# Designing a minibinder against ribosomal protein bL27

The target is the bacterial large ribosomal subunit protein bL27: MGRSKGGSGAKNGRQSNPKHLGVKKYAGELVTAGSIIVKQRGTKFFPGDNAKRAGDDSIFATADGKVVFHESNNRKYISIVNA

The starting binder is: SEAMIRKVARLLIKGRADNNGGDTDLSRSQIRKIYKQIAKLFDISDATAYGIFLQVYLEYKEENQ

Backbone model:
Amino acid sequence: MGRSKGGSGAKNGRQSNPKHLGVKKYAGELVTAGSIIVKQRGTKFFPGDNAKRAGDDSIFATADGKVVFHESNNRKYISIVNA
Amino acid sequence: SEAMIRKVARLLIKGRADNNGGDTDLSRSQIRKIYKQIAKLFDISDATAYGIFLQVYLEYKEENQ
């Protein structure tokens, strides 16, 4: 099909937004609350201080501060550190 | 700011100690990795990073012994 209400040229817009995973902010970078630090599928990185995991497994800052990558118990964590 | 540096030092020390099963006696190579990471993150000399790190490390060991 065509293309009826499914068939016009429009629908590839959803497909043409490729998923782009990876680390989006680097160590030591200053970020603001809401900033996405990493986009991932699953939990390669875990949230530490001032960070949370979104429903799509991205990790985002919940406070302004400096991005710190750190490791504990064989897990990689991302924290945001502020004064 | 030194306060931020101290917070980062504590995170890094705790992470290494946790990897040691809670043992707070870090090796020379683990210590070097920590203060070099701090120096890079805050754009300060290794000597400055080490000095601040050492204060935090001794406090951490006392708290966790």

All structures and mutation effects described here come from computer prediction, not from experiment.

## K7Q and N19S

What happens when the binder's Lys7 becomes glutamine and Asn19 becomes serine, both in helix 1? Predicted binding is reduced relative to the template, the best design so far. Lys7 packs against the target's Val81 and hydrogen-bonds to the backbone of Asn82 and Ala83. Gln7 still reaches Val81 and Ala83 but drops the Asn82 bond, while Ser19 keeps the bond to the target's Asn73 backbone. The missing bond may matter, though either mutation could be responsible.

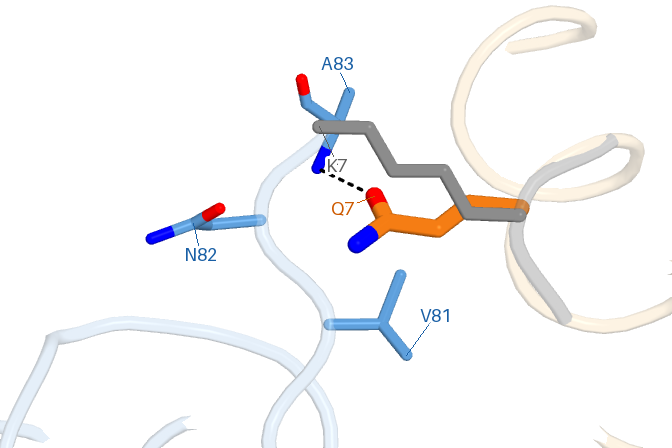
K7Q beside the target's Val81, Asn82 and Ala83, with the old side chain gray, the new one orange and target residues blue. The close-ups each come from a single predicted structure, whose polar contacts are dashed; the discussion ignores those that don't recur across predictions.

## K7G and V8T

How does the binder fare with glycine at 7 and threonine at 8? Predicted binding is sharply reduced. Gly7 has no side chain to hold the target's C-terminal end. Val8 lies against the target's Val68 and Val81, whereas the more polar Thr8 meets only Val68. Glycine may also loosen the helix.

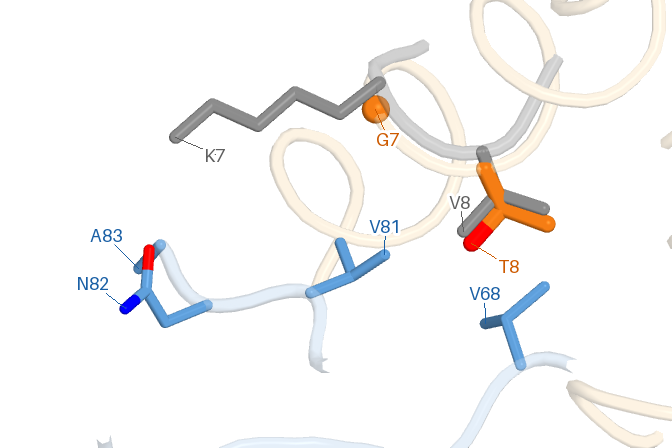
K7G and V8T near the target's Val68, Val81, Asn82 and Ala83.

## L11I

Does it matter which isomer sits at position 11 of helix 1? Predicted binding is essentially unchanged. Leucine and isoleucine both rest against the target's His70, so either hydrophobic shape seems to serve. The template keeps Leu11.

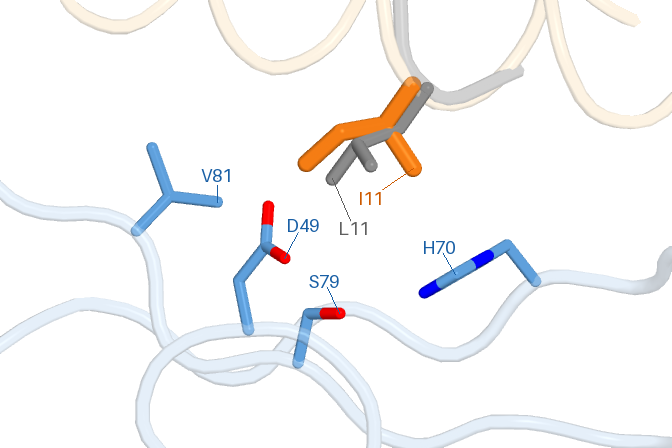
L11I among the target's Asp49, His70, Ser79 and Val81.

## R16N

What does replacing Arg16 in helix 1 with asparagine do? Predicted binding is improved, and this mutant becomes the template. Arg16 only grazes the target's Glu71, and Asn16 makes no lasting contact, so contacts do not explain the gain.

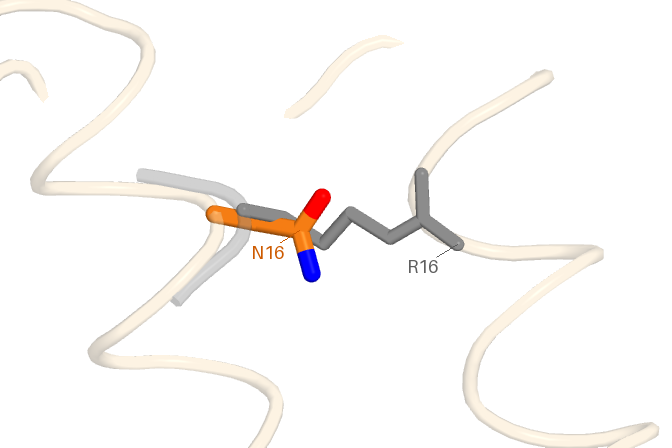
R16N, with no target residue close enough to be drawn.

## G15F and Q37Y

What about aromatic rings at 15 in helix 1 and 37 in helix 2? The mutant's predicted binding is greatly reduced. Where Gly15 hardly meets the target, Phe15 presses against its His70, Ser72 and Tyr77. Tyr37 keeps Gln37's hydrogen bond to the target's Phe69 backbone and adds packing on Val68 and Phe69. However, the binder's Leu11 shifts from His70 to Val68, and its Asp18 loses a hydrogen bond to Ser72. The added bulk may displace existing contacts.

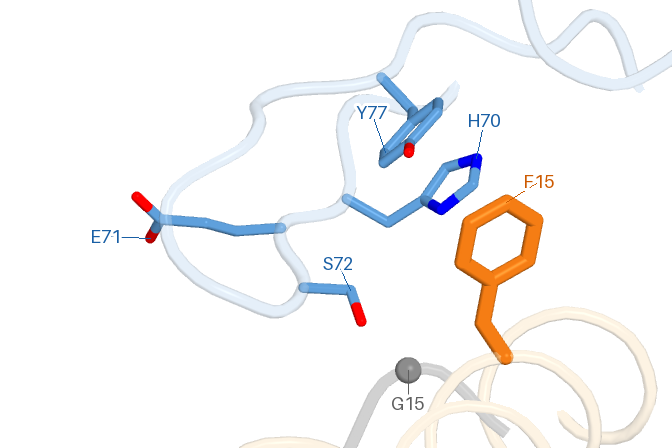
G15F beside the target's His70, Glu71, Ser72 and Tyr77.

## F42Q

Can glutamine stand in for Phe42 in helix 2? Predicted binding is much reduced. The phenyl ring packs against the target's Lys66, which Gln42 scarcely reaches, and the binder's Met4 and Leu12 lose contact with Ala83 and His70, respectively. Lysine's long hydrocarbon stem probably suits a nonpolar partner.

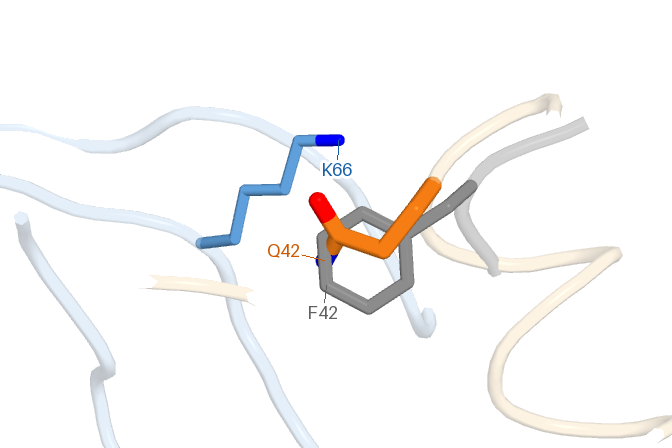
F42Q next to the target's Lys66.

## Q37F

How does phenylalanine alone do at 37? It leaves predicted binding strongly reduced. Its ring cannot replace Gln37's hydrogen bond to the target's Phe69 backbone, and only brushes Val68 and Phe69. A polar amide appears better suited to this exposed strand backbone.

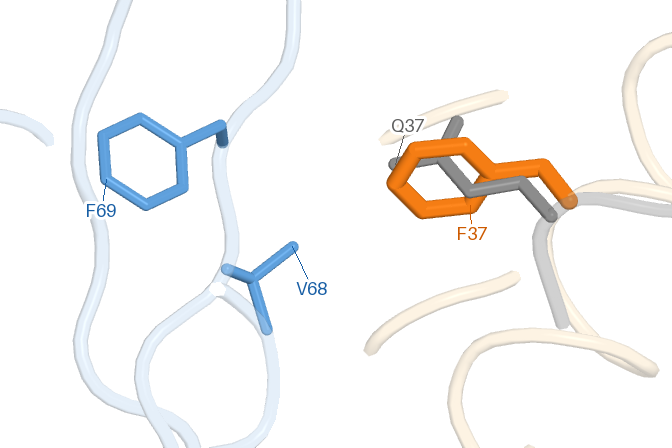
Q37F near the target's Val68 and Phe69.

## K7Q and D18E

What if Gln7 is paired with glutamate at 18, in helix 1? Predicted binding is reduced by a wide margin. Gln7 again lacks the bond to the target's Asn82, while Glu18 keeps Asp18's bond to Ser72. The binder's Leu41 also loses a backbone hydrogen bond to Lys66. The longer acid might shift the helix, but its effect is not isolated.

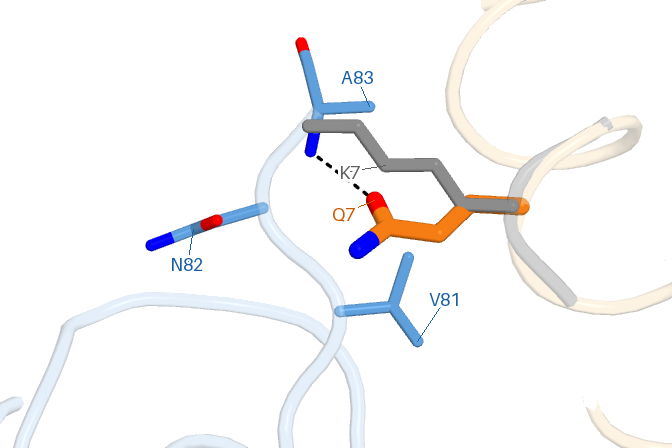
K7Q beside the target's Val81, Asn82 and Ala83.

## D18N and Q37F

And what if Phe37 comes with a neutral asparagine at 18? Again, predicted binding is greatly reduced. The template's bonds to the target's Ser72 and Phe69 cannot be followed, because the mutant has no reliable predicted placement. Q37F is already costly alone, so this says little about Asn18.

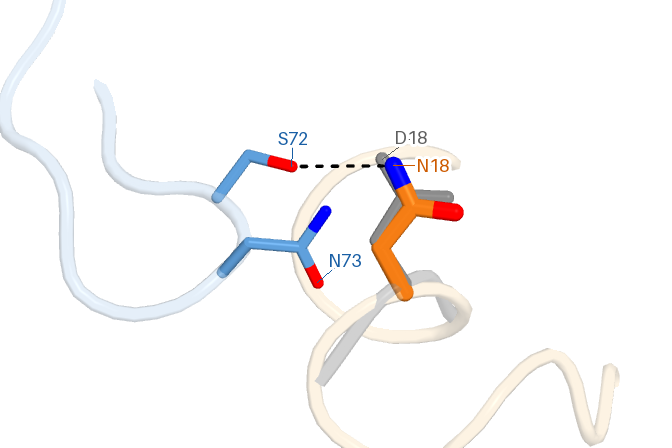
D18N with the target's Ser72 and Asn73.

## K7R and V8F

What follows from arginine at 7 and phenylalanine at 8? Predicted binding is improved, and both mutations enter the template. Arg7 preserves lysine's packing on the target's Val81 and its bonds to the Asn82 and Ala83 backbone. Phe8 gives up Val81 but stays on Val68, where a broad ring may cover the hydrophobic surface better. The binder's Ala3 takes over Ala83 from Met4, and Leu41 gains Gly28 while losing its bond to Lys66.

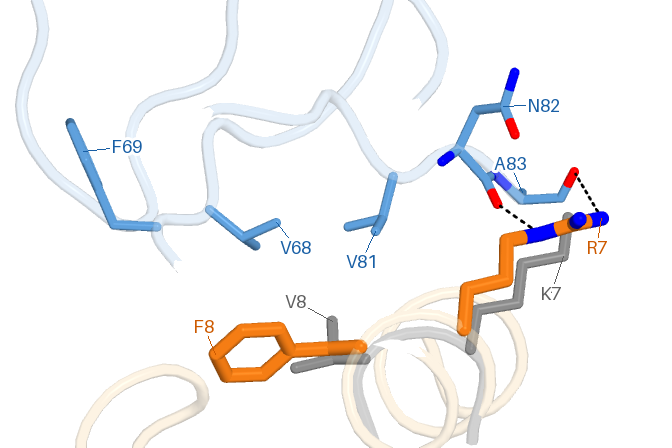
K7R and V8F against the target's Val68, Phe69, Val81, Asn82 and Ala83.

## M4Y

How does tyrosine compare with Met4 in helix 1? Predicted binding is heavily reduced. Tyr4 retains methionine's contacts with the target's Lys66, Val81 and Asn82 and adds Ala83. Yet in helix 2, Phe42 leaves Lys66 and Leu41 leaves Gly28. The rigid ring may crowd a space that flexible methionine fits.

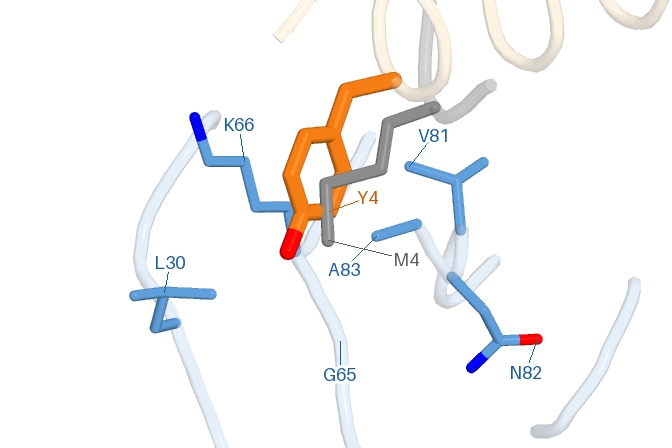
M4Y among the target's Leu30, Gly65, Lys66, Val81, Asn82 and Ala83.

## L12F and L41Y

What happens when Leu12 in helix 1 and Leu41 in helix 2 both turn aromatic? The result is much reduced predicted binding. Phe12 stays on the target's His70, Tyr41 stays on Ala27 and Gly28, and both add Val68. Contacts alone do not explain the loss, though crowding around Val68, where Phe8 already sits, is possible.

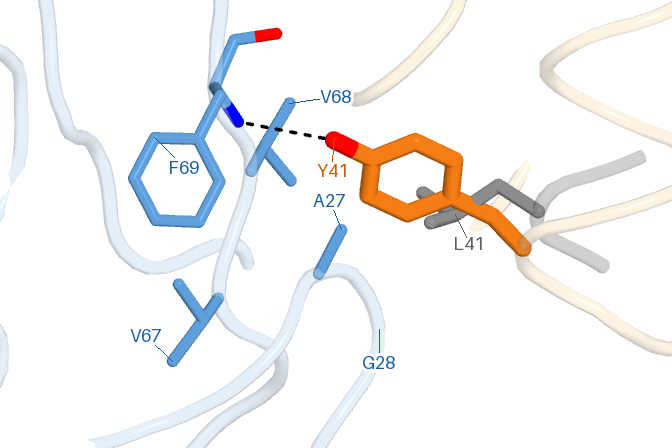
L41Y near the target's Ala27, Gly28, Val67, Val68 and Phe69.

## L12M and L41M

How do methionines behave at the same positions? Here too, predicted binding is sharply reduced. Met12 keeps the target's His70. Met41 keeps Ala27, trades Gly28 for Val68 and restores the backbone bond to Lys66. Leucine's compact shape may matter at one or both sites.

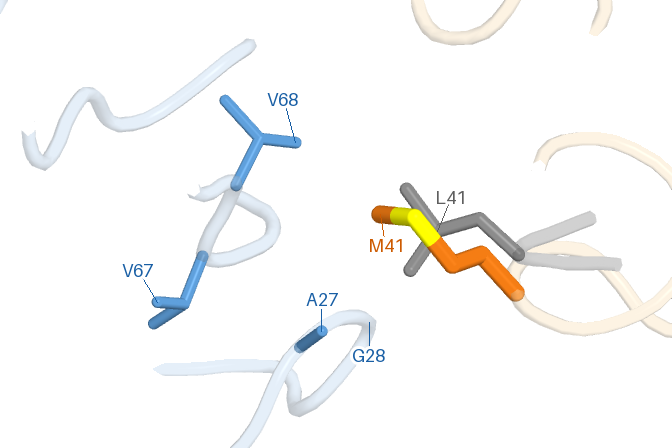
L41M near the target's Ala27, Gly28, Val67 and Val68.

## F8V

What if position 8 returns to valine while Arg7 stays? Predicted binding is greatly reduced. Val8 regains the target's Val81 alongside Val68, but the binder's Ala3 loses Ala83 and Leu41 loses Gly28. This isolates Phe8 as important in this template, perhaps because its bulk sets how both helices sit. It does not show that arginine improves on lysine.

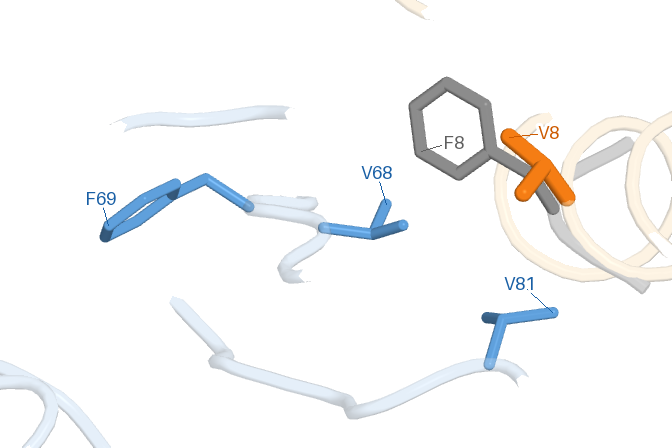
F8V beside the target's Val68, Phe69 and Val81.

## A3V and F42E

What do valine at 3 in helix 1 and glutamate at 42 bring? Predicted binding is strongly reduced. Val3 touches the target's Ala83, as alanine does, and Glu42 replaces the ring's packing on Lys66 with a salt bridge. Together with F42Q, this suggests that nonpolar packing matters more there than charge pairing, although Val3 may share the cost.

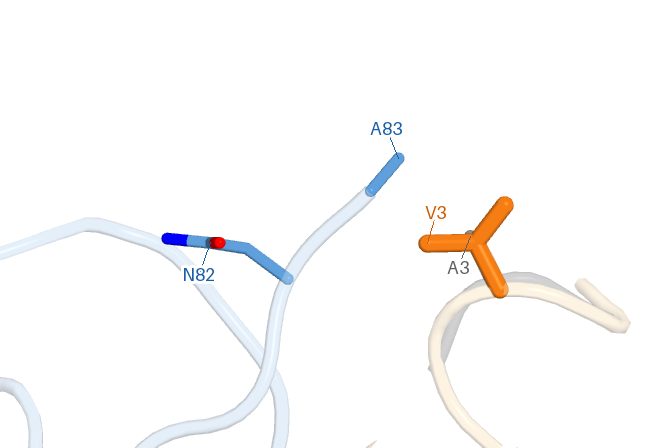
A3V next to the target's Asn82 and Ala83.

## L12I

How does isoleucine do at 12? Predicted binding is reduced, even though Ile12 still meets the target's His70 and the binder's Leu41 regains its bond to Lys66. The contacts offer no clear reason, but branching near the backbone may fit less well here than at 11.

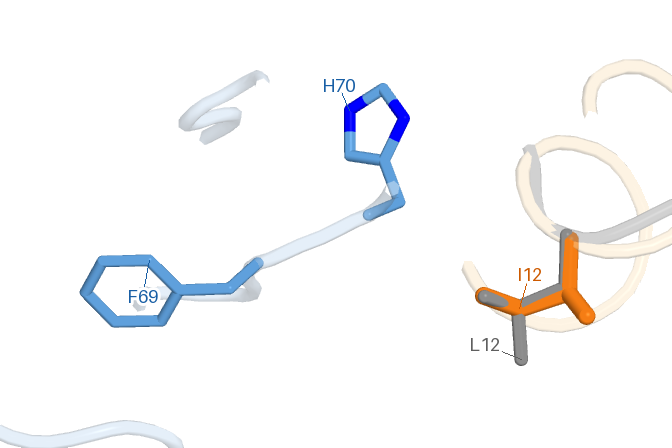
L12I beside the target's Phe69 and His70.

## What bL27 wants from a binder

The best design carries K7R, V8F and R16N, and has improved predicted binding over the start, with a confidently modelled interface: SEAMIRRFARLLIKGNADNNGGDTDLSRSQIRKIYKQIAKLFDISDATAYGIFLQVYLEYKEENQ

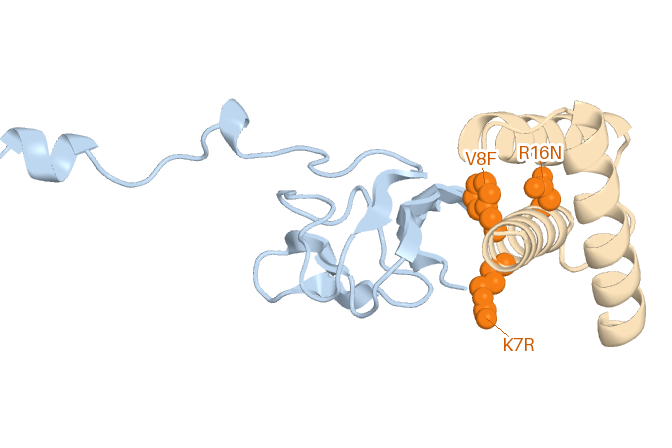
The final complex, with the target pale blue, the binder pale orange and side chains that differ from the start as orange spheres.

The predictions favor a hydrophobic face laid across the target's strands. It has phenylalanine at binder position 8 on Val68, flexible methionine at 4 near Lys66 and Val81, and phenylalanine at 42 on Lys66. The target's His70 takes leucine or isoleucine at 11 and prefers leucine at 12, while the binder's Leu41 covers Ala27 and Gly28.

Polar side chains complete the favored interface: a long basic residue at 7 for the backbone of Asn82 and Ala83, and glutamine at 37 for the Phe69 backbone. The binder's Asp18 and Asn19 bond to Ser72 and Asn73, though neither is varied alone. Asparagine is favored over arginine at 16, for reasons that remain unclear.

The predictions argue against shrinking position 8, making 42 polar, or placing tyrosine at 4 or phenylalanine at 37. They also disfavor the mutants that shorten 7 or add rings at 12, 15 and 41, although those changes all come in pairs. On this target, extra contacts often accompany weaker predicted binding, so fit appears to matter more than bulk.